How does an antibody grip a surface where oily and charged groups lie side by side? This site on a DUF2513 domain-containing protein from an unclassified Synechococcus offers a strand of leucine, isoleucine, proline and phenylalanine, with arginines and a lysine close by. A binder must cover the nonpolar atoms without stranding those charges away from water. Every structure and outcome here is a computational prediction, untested by experiment.

The target sequence: MFSDPFIDEQFIRKLLRDINERRNDLPLHDRKIWPDAPDKILDHLQIIIDHNLIEGALIPFRGERTICIDKITWQGEEVLNRSS

The starting antibody Fv: VH: QVQLTESGPGLVAPSQSLSITCTVSGFTHKLHNDHWVRQPPGKGLEWLVVIDLEGDESYNSALKSRLSISKDNSKSQVFLKMNSLQTDDTAMYYCAREVADTYWGQGTTLTVSS VL: DIELTQSPATLSVTPGDSVSLSCRASQSVGDLLHWYQQKSHESPRLLIKYVSELVSGIPSRFSGSGSGTDFTLSINSVETEDFGMYFCQQVYEYPYTFGGGTKLEIK

Predicted starting complex, target first:
Amino acid sequence: MFSDPFIDEQFIRKLLRDINERRNDLPLHDRKIWPDAPDKILDHLQIIIDHNLIEGALIPFRGERTICIDKITWQGEEVLNRSS
Amino acid sequence: QVQLTESGPGLVAPSQSLSITCTVSGFTHKLHNDHWVRQPPGKGLEWLVVIDLEGDESYNSALKSRLSISKDNSKSQVFLKMNSLQTDDTAMYYCAREVADTYWGQGTTLTVSS
Amino acid sequence: DIELTQSPATLSVTPGDSVSLSCRASQSVGDLLHWYQQKSHESPRLLIKYVSELVSGIPSRFSGSGSGTDFTLSINSVETEDFGMYFCQQVYEYPYTFGGGTKLEIK
Repeated sequence: MFSDPFIDEQFIRKLLRDINERRNDLPLHDRKIWPDAPDKILDHLQIIIDHNLIEGALIPFRGERTICIDKITWQGEEVLNRSS
Repeated sequence: QVQLTESGPGLVAPSQSLSITCTVSGFTHKLHNDHWVRQPPGKGLEWLVVIDLEGDESYNSALKSRLSISKDNSKSQVFLKMNSLQTDDTAMYYCAREVADTYWGQGTTLTVSS
Repeated sequence: DIELTQSPATLSVTPGDSVSLSCRASQSVGDLLHWYQQKSHESPRLLIKYVSELVSGIPSRFSGSGSGTDFTLSINSVETEDFGMYFCQQVYEYPYTFGGGTKLEIK
């Protein structure tokens, strides 16, 4: 899936599954899905956006950098549906 | 193309109220922060107010008693109201939409003069 | 309110010079600091977000550095189109605040 060996693909898939469980509630910002959204989650959400797996944006919100998630893209659906 | 356009009265007498409308087009993201910022002639930028991605409002503390913000998502419009205008409220007024980047309107000039 | 102090107020240079503009915050803003350019009769234009992230379409001669309270915008080899006002903005807390600006002008 990803060519960069330093990308934690399993963690990416976990985050996409978490988003998918809340699909009917989108759009949501990250703190609605992960209330303690630590830097590791934010870094991986940015990777997800950069690879077009979700439509979203990073926005300053209440002293933090916050990812807003509009939808899962077709490419994100493909990652969710892969068995590996 | 994201485009923001301010529409306001131009010239207002002291003690009256300002109402400005920001119309946003070409925008597809659903969550964003919407801001109003002003700039007196030849001076710096002064942040006025936000309606944030959760719908909460925060105001410049010095101007809070005179400001209100609202929006109509169905029309993609954001509204600024400012009461009790004085001559030192003369400025260019901008709306701005904050997402990954921040998009600014061209601004609308307000002159407060008798 | 978080005060942003920019220096110098005016910077007179010849095209081809390299320059650095300073922004100092009255308290830490982490990396939640942006840089804007504003030319006469135009809206502010976002150049750099979050200290060092160059906005798409902005020339690579612009760069940013710093953290906490001390921030720098650098322009390597100034071009004639770069003359104008430069503002820093903190986006750490409301009210958002802007620096007073640095005017970059031709010598």

Numbering is sequential along each chain. Antibody residues are marked heavy or light, and all others belong to the target. Each variant is made from the best design so far, the incumbent.

Problem: Heavy Leu53, in CDR-H2, rests against target His29 and Phe61. Does heavy Leu53 to Lys undermine what the starting design already does well?

Solution: Yes, it undermines predicted binding, and leucine stays. The lysine keeps Phe61 but trades His29 for Cys68, and neighbouring heavy Glu54 loses its salt bridge to Arg62. A positive charge probably suits this partly nonpolar, partly basic patch poorly.

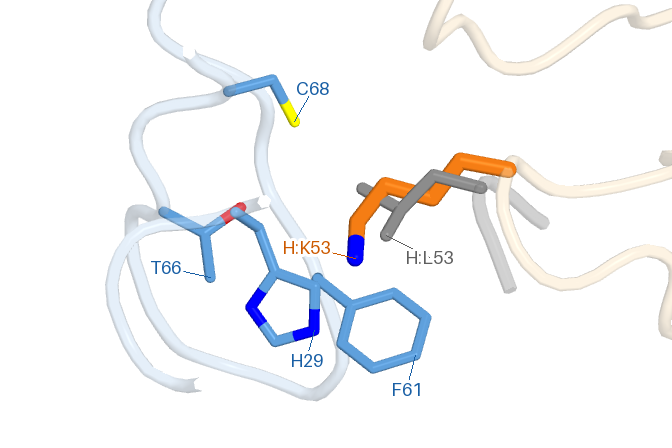
Heavy Leu53 to Lys beside target His29, Phe61 and Cys68, with the old side chain gray, the new one orange and target residues blue. These views use one predicted model apiece and draw its polar contacts as dashes; the text counts only contacts that most of the models share.

Problem: Consider light Tyr50 to Phe, in CDR-L2, where the tyrosine lies against target Leu58, Pro60 and Arg65. Does it raise, lower or preserve binding?

Solution: It raises predicted binding, and the variant becomes the incumbent. The ring keeps its partners and adds Ile59, which heavy Leu53 now reaches too. Shedding the hydroxyl plausibly lets the ring settle better onto the nonpolar strand.

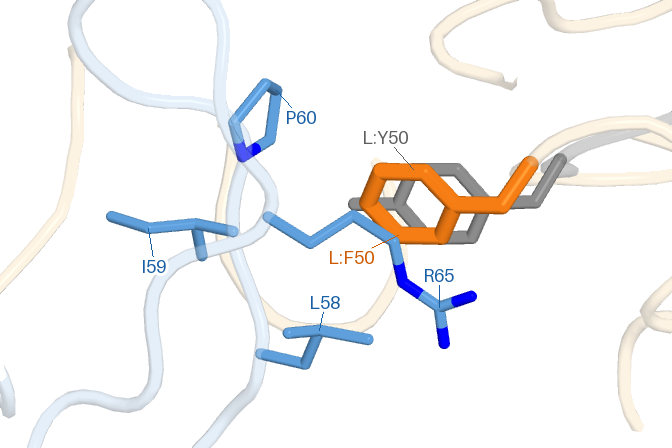
Light Tyr50 to Phe with target Leu58, Ile59, Pro60 and Arg65.

Problem: Heavy Glu54 forms salt bridges with target Lys32 and Arg62, hydrogen-bonds to His29 and touches Phe61. Heavy Val99 grazes Ala57, Leu58 and Ile59, while light Tyr92 meets Gly63 through packing and a backbone hydrogen bond. How does a variant with heavy Glu54 to Trp, heavy Val99 to Leu and light Tyr92 to Asn compare with the incumbent?

Solution: It is predicted to bind far more weakly and is dropped. The tryptophan lies against His29 and Phe61 but makes none of the glutamate's polar bonds. The leucine meets Ala57 and Ile59, the asparagine keeps only the backbone bond, and heavy Asn33 loses its hydrogen bond to the Pro60 backbone. The missing salt bridges are a likely cost, though the substitutions cannot be judged separately.

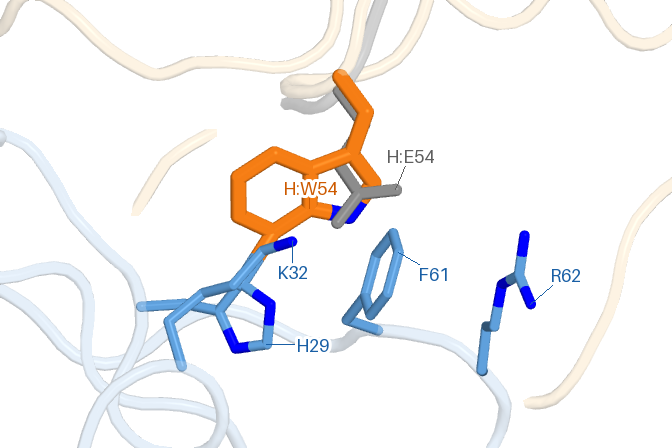
Heavy Glu54 to Trp with target His29, Lys32, Phe61 and Arg62.

Problem: Take the same glutamate alone, paired with target Lys32 and Arg62. Is heavy Glu54 to Arg likely to harm binding?

Solution: Yes, it is predicted to be harmful, so glutamate stays. The new arginine still touches Phe61, but the salt bridges and hydrogen bond vanish, and its charge sits close to Arg62. Attraction has probably turned into repulsion.

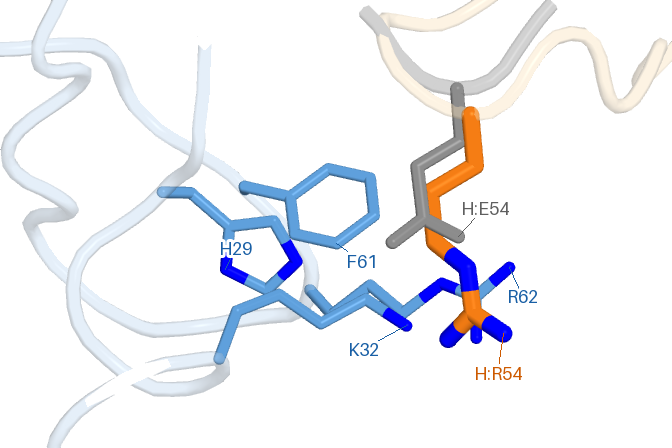
Heavy Glu54 to Arg with target His29, Lys32, Phe61 and Arg62.

Problem: Heavy Leu31, in CDR-H1, nestles against target Pro27, Leu28 and Cys68, while heavy Val99, in CDR-H3, skims the strand. Does binding rise after heavy Leu31 to Pro with heavy Val99 to Ala?

Solution: No, predicted binding falls, and neither is kept. The proline misses Leu28, the alanine makes only glancing contact, and both heavy Leu53 and light Phe50 lose Ile59. Proline's shorter reach and constrained backbone may be responsible, but the pair does not isolate it.

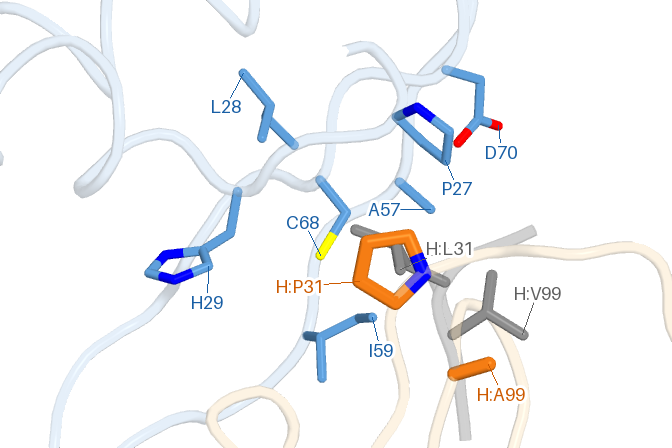
Heavy Leu31 to Pro and heavy Val99 to Ala with target Pro27, Leu28, Ala57, Ile59 and Cys68.

Problem: Light Glu53 forms a salt bridge with target Arg65, and light Tyr92 holds Gly63. Do light Glu53 to Gln and light Tyr92 to Ile undermine the incumbent's strengths?

Solution: No, they are predicted to build on them, and both carry forward. The glutamine hydrogen-bonds to Gln46, and framework residue light Lys49 gains a hydrogen bond to the Leu58 backbone. The isoleucine only brushes Gly63. The new bonds may outweigh those surrendered, although neither substitution can claim the gain alone.

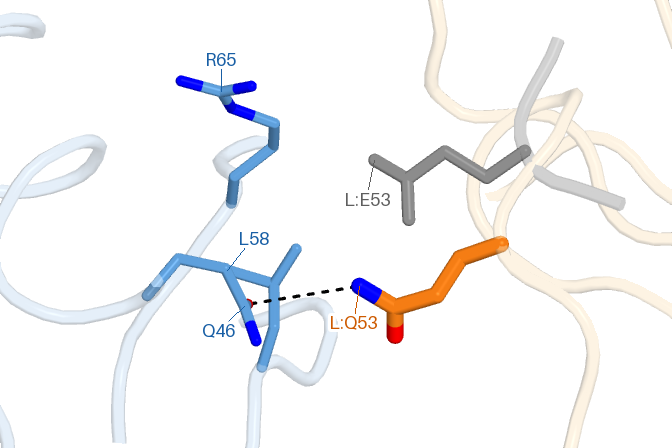
Light Glu53 to Gln with target Gln46, Leu58 and Arg65.

Problem: Consider light Phe50 to Tyr in this new setting, where the ring covers target Leu58, Ile59, Pro60 and Arg65. Does restoring the hydroxyl raise, lower or preserve binding?

Solution: It lowers computed binding, so phenylalanine stays. The ring loses Ile59, the hydrogen bonds from light Lys49 and light Gln53 disappear, and heavy Asp52 loses a salt bridge to Arg62. In both backgrounds, the strand seems to prefer a wholly nonpolar ring.

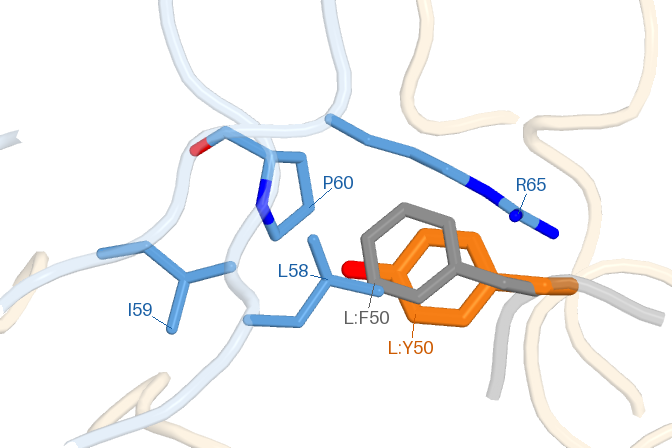
Light Phe50 to Tyr with target Leu58, Ile59, Pro60 and Arg65.

Problem: Heavy Asp56 forms a salt bridge with target Arg62, heavy Ala100 grazes Ala57 and Ile59, and light Ile92 brushes Gly63. How does a variant with heavy Asp56 to Glu, heavy Ala100 to Leu and light Ile92 to Phe bind compared with the incumbent?

Solution: It is predicted to bind much more weakly and is set aside. The leucine leans on Ala57 and the phenylalanine recovers the backbone bond to Gly63, but the longer acid loses its salt bridge. Light Lys49 and light Gln53 also lose their hydrogen bonds. Together, the larger side chains may disturb the fit.

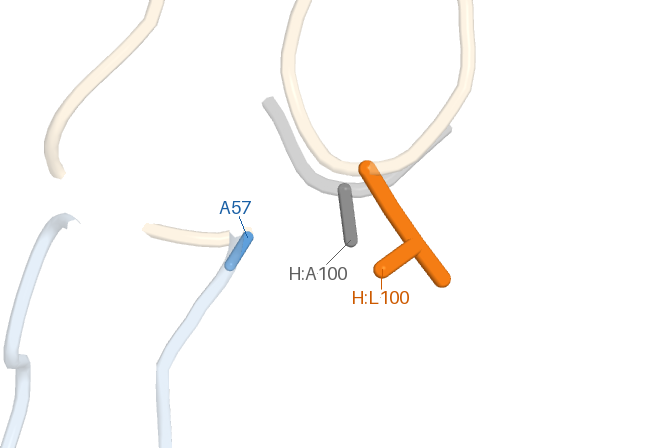
Heavy Ala100 to Leu with target Ala57.

Problem: Light Asp31, in CDR-L1, pairs with target Arg65, and light Ile92 sits at the edge of Gly63. Are light Asp31 to Glu and light Ile92 to Thr likely to be harmful?

Solution: No, they are predicted to be about neutral, and the incumbent stands. The glutamate finds no lasting partner, while the threonine still skims Gly63. This salt bridge may be worth little, perhaps because water satisfies its charges nearly as well.

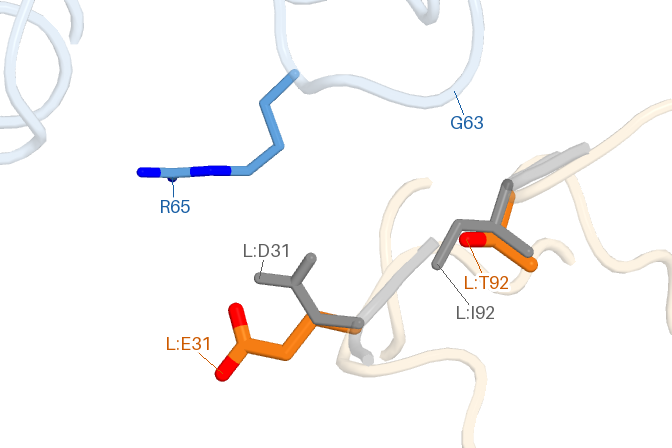
Light Asp31 to Glu and light Ile92 to Thr with target Gly63 and Arg65.

Problem: Heavy Asp56 pairs with target Arg62, and heavy Glu98, in CDR-H3, lies against Ile59 and Pro60. Does binding rise after heavy Asp56 to Gln with heavy Glu98 to Leu?

Solution: No, predicted binding falls steeply, and both acids stay. The variant cannot be placed reliably on the target, so contacts offer no explanation. Removing two negative charges opposite a basic site is one possible cause.

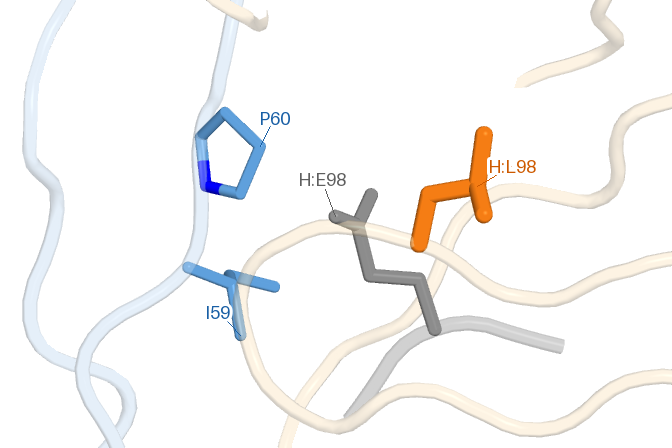
Heavy Glu98 to Leu, laid onto the earlier design's pose, with target Ile59 and Pro60.

Problem: Light Phe50 spans target Leu58, Ile59, Pro60 and Arg65. Does light Phe50 to Ser undermine what the incumbent does well?

Solution: Yes, it severely undermines modelled binding and is discarded. Serine makes no stable contact, and the hydrogen bonds from light Lys49 and light Gln53 go too. The ring probably both covers the strand and helps position its neighbours.

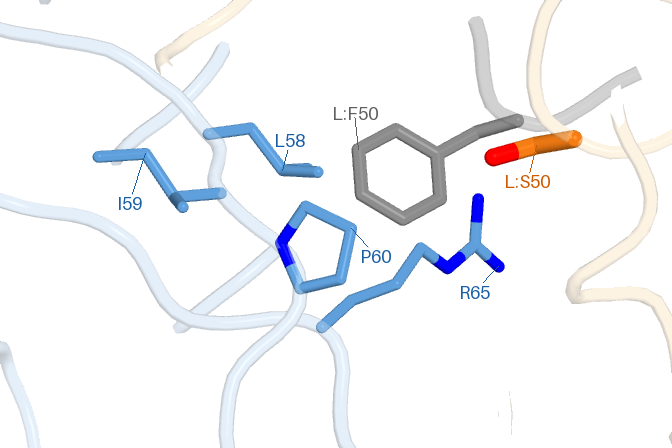
Light Phe50 to Ser with target Leu58, Ile59, Pro60 and Arg65.

Problem: Heavy Leu53 touches target His29, Ile59 and Phe61, and light Val91 touches Pro60. Consider heavy Leu53 to Arg with light Val91 to Ile. Does the pair raise, lower or preserve binding?

Solution: It lowers predicted binding sharply, and neither is kept. The isoleucine retains Pro60. The arginine hydrogen-bonds to His29 and Thr66 but leaves Ile59, while heavy Glu54 loses its bonds to His29 and Lys32. As with lysine, a cation here seems to disrupt the neighbouring acid, though the light substitution may also contribute.

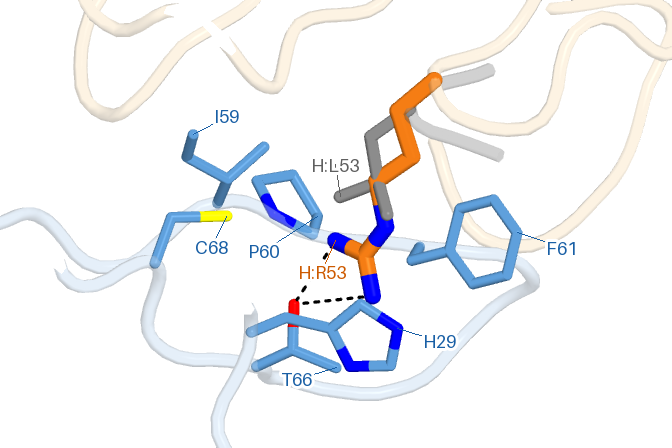
Heavy Leu53 to Arg with target His29, Ile59, Phe61 and Thr66.

Problem: Heavy Glu98 lies along target Ile59 and Pro60 without a salt bridge to the target. How does the heavy Glu98 to Ser variant bind compared with the incumbent?

Solution: It is expected to bind more weakly, so glutamate stays. Serine has no steady hold on the target, and light Gln53 loses its bond to Gln46. The glutamate's length probably matters, since even a charged side chain has carbon atoms that can pack.

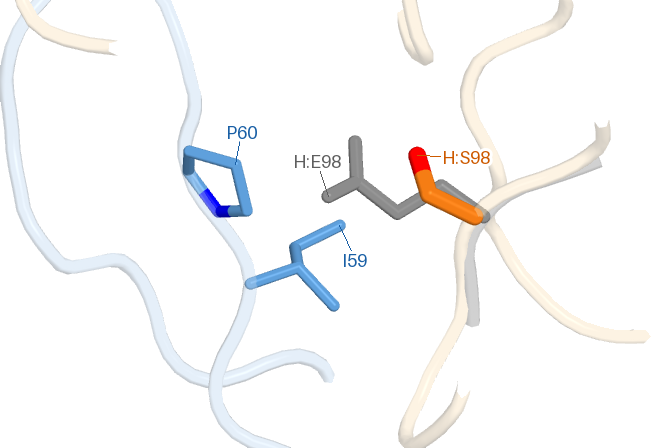
Heavy Glu98 to Ser with target Ile59 and Pro60.

Problem: Light Phe50 touches target Arg65 as well as Leu58, Ile59 and Pro60. Is light Phe50 to Glu likely to harm binding?

Solution: Yes, the predicted harm is large, and the ring stays. Glutamate merely grazes Leu58 and Arg65 and forms no salt bridge, while light Lys49 and light Gln53 again lose their hydrogen bonds. A nearby opposite charge apparently cannot repay the lost nonpolar packing.

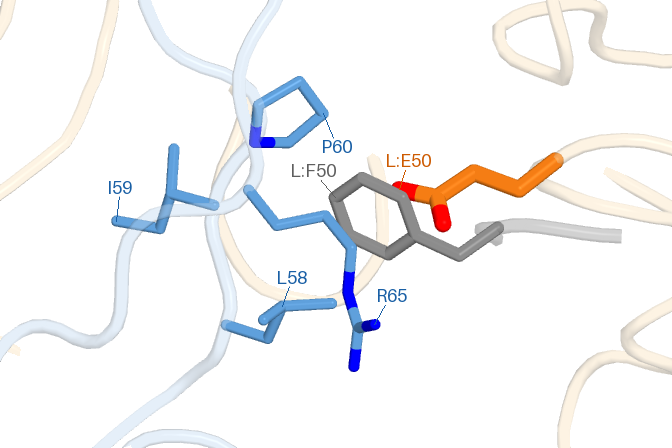
Light Phe50 to Glu with target Leu58, Ile59, Pro60 and Arg65.

Problem: Heavy His32 has no regular target partner, and heavy Val99 and heavy Ala100 only skim Ala57 and Ile59. Does binding rise after heavy His32 to Asn, heavy Val99 to Ala and heavy Ala100 to Asp?

Solution: Yes, predicted binding rises, making this variant the incumbent. All three new side chains touch the strand only faintly. Nearby, heavy His29 gains contact with Gly56 and a hydrogen bond to Asp70, and heavy Lys30 meets Pro27, while heavy Leu31 loses target His29. The loops may sit better, but similar gains appear in weaker variants, so contacts do not settle the cause or single out a substitution.

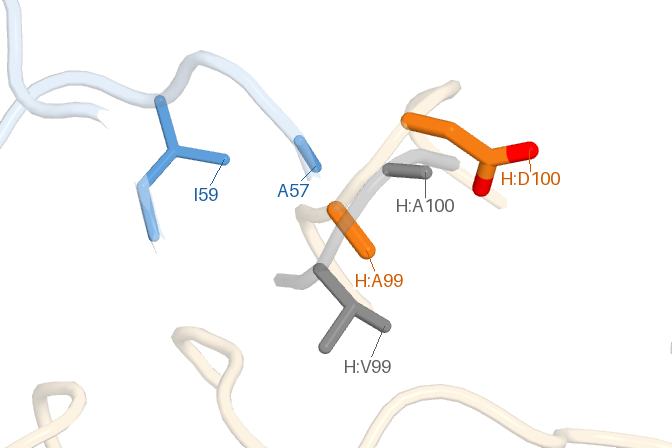
Heavy Val99 to Ala and heavy Ala100 to Asp with target Ala57 and Ile59.

Problem: Light Asp31 still forms its salt bridge with target Arg65. Does light Asp31 to Tyr undermine the new incumbent?

Solution: No, predicted binding keeps pace, and the incumbent is retained. Tyrosine makes no sustained target contact. Like the earlier glutamate, it suggests that this salt bridge is dispensable.

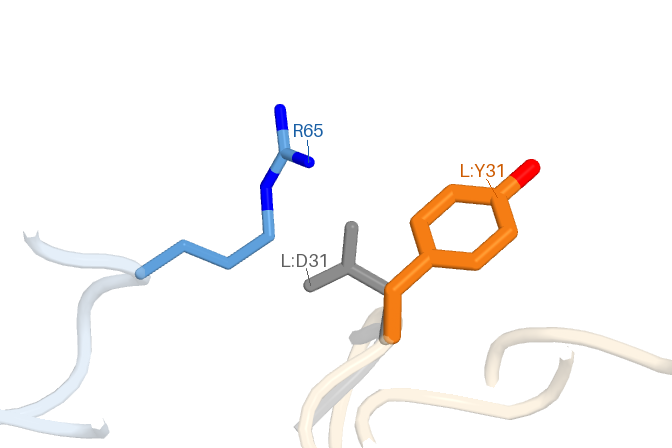
Light Asp31 to Tyr with target Arg65.

The best design overall combines light Tyr50 to Phe, light Glu53 to Gln, light Tyr92 to Ile, heavy His32 to Asn, heavy Val99 to Ala and heavy Ala100 to Asp. Its interface is modelled with confidence, and it is predicted to bind far better than the start.

Its sequence: VH: QVQLTESGPGLVAPSQSLSITCTVSGFTHKLNNDHWVRQPPGKGLEWLVVIDLEGDESYNSALKSRLSISKDNSKSQVFLKMNSLQTDDTAMYYCAREADDTYWGQGTTLTVSS VL: DIELTQSPATLSVTPGDSVSLSCRASQSVGDLLHWYQQKSHESPRLLIKFVSQLVSGIPSRFSGSGSGTDFTLSINSVETEDFGMYFCQQVIEYPYTFGGGTKLEIK

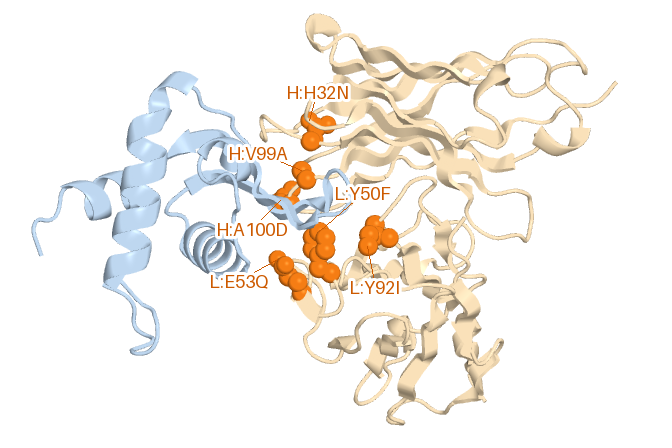
The whole final complex, with the target pale blue, the binder pale orange and side chains that differ from the start as orange spheres.

What, then, does this target want? The predictions favor nonpolar cover for its strand: phenylalanine at light 50 over Leu58, Ile59 and Pro60, and leucine at heavy 53 against Ile59 and Phe61. They also favor the reach of heavy Glu98 toward Ile59 and Pro60 and, less certainly, heavy Leu31 against Pro27, Leu28 and Cys68. Facing Lys32 and Arg62 they favor acids, with glutamate at heavy 54 and probably aspartate at heavy 56. Hydrogen bonds from light Lys49 to the Leu58 backbone and from light Gln53 to Gln46 accompany the best designs, whereas Arg65 appears to need no acidic partner.

The predictions argue against positive charge at heavy 53 or 54, against a hydroxylated ring, a small side chain or an acid at light 50, and against removing the acids at heavy 56 and 98 together. A new contact is best judged alongside whatever its neighbours lose.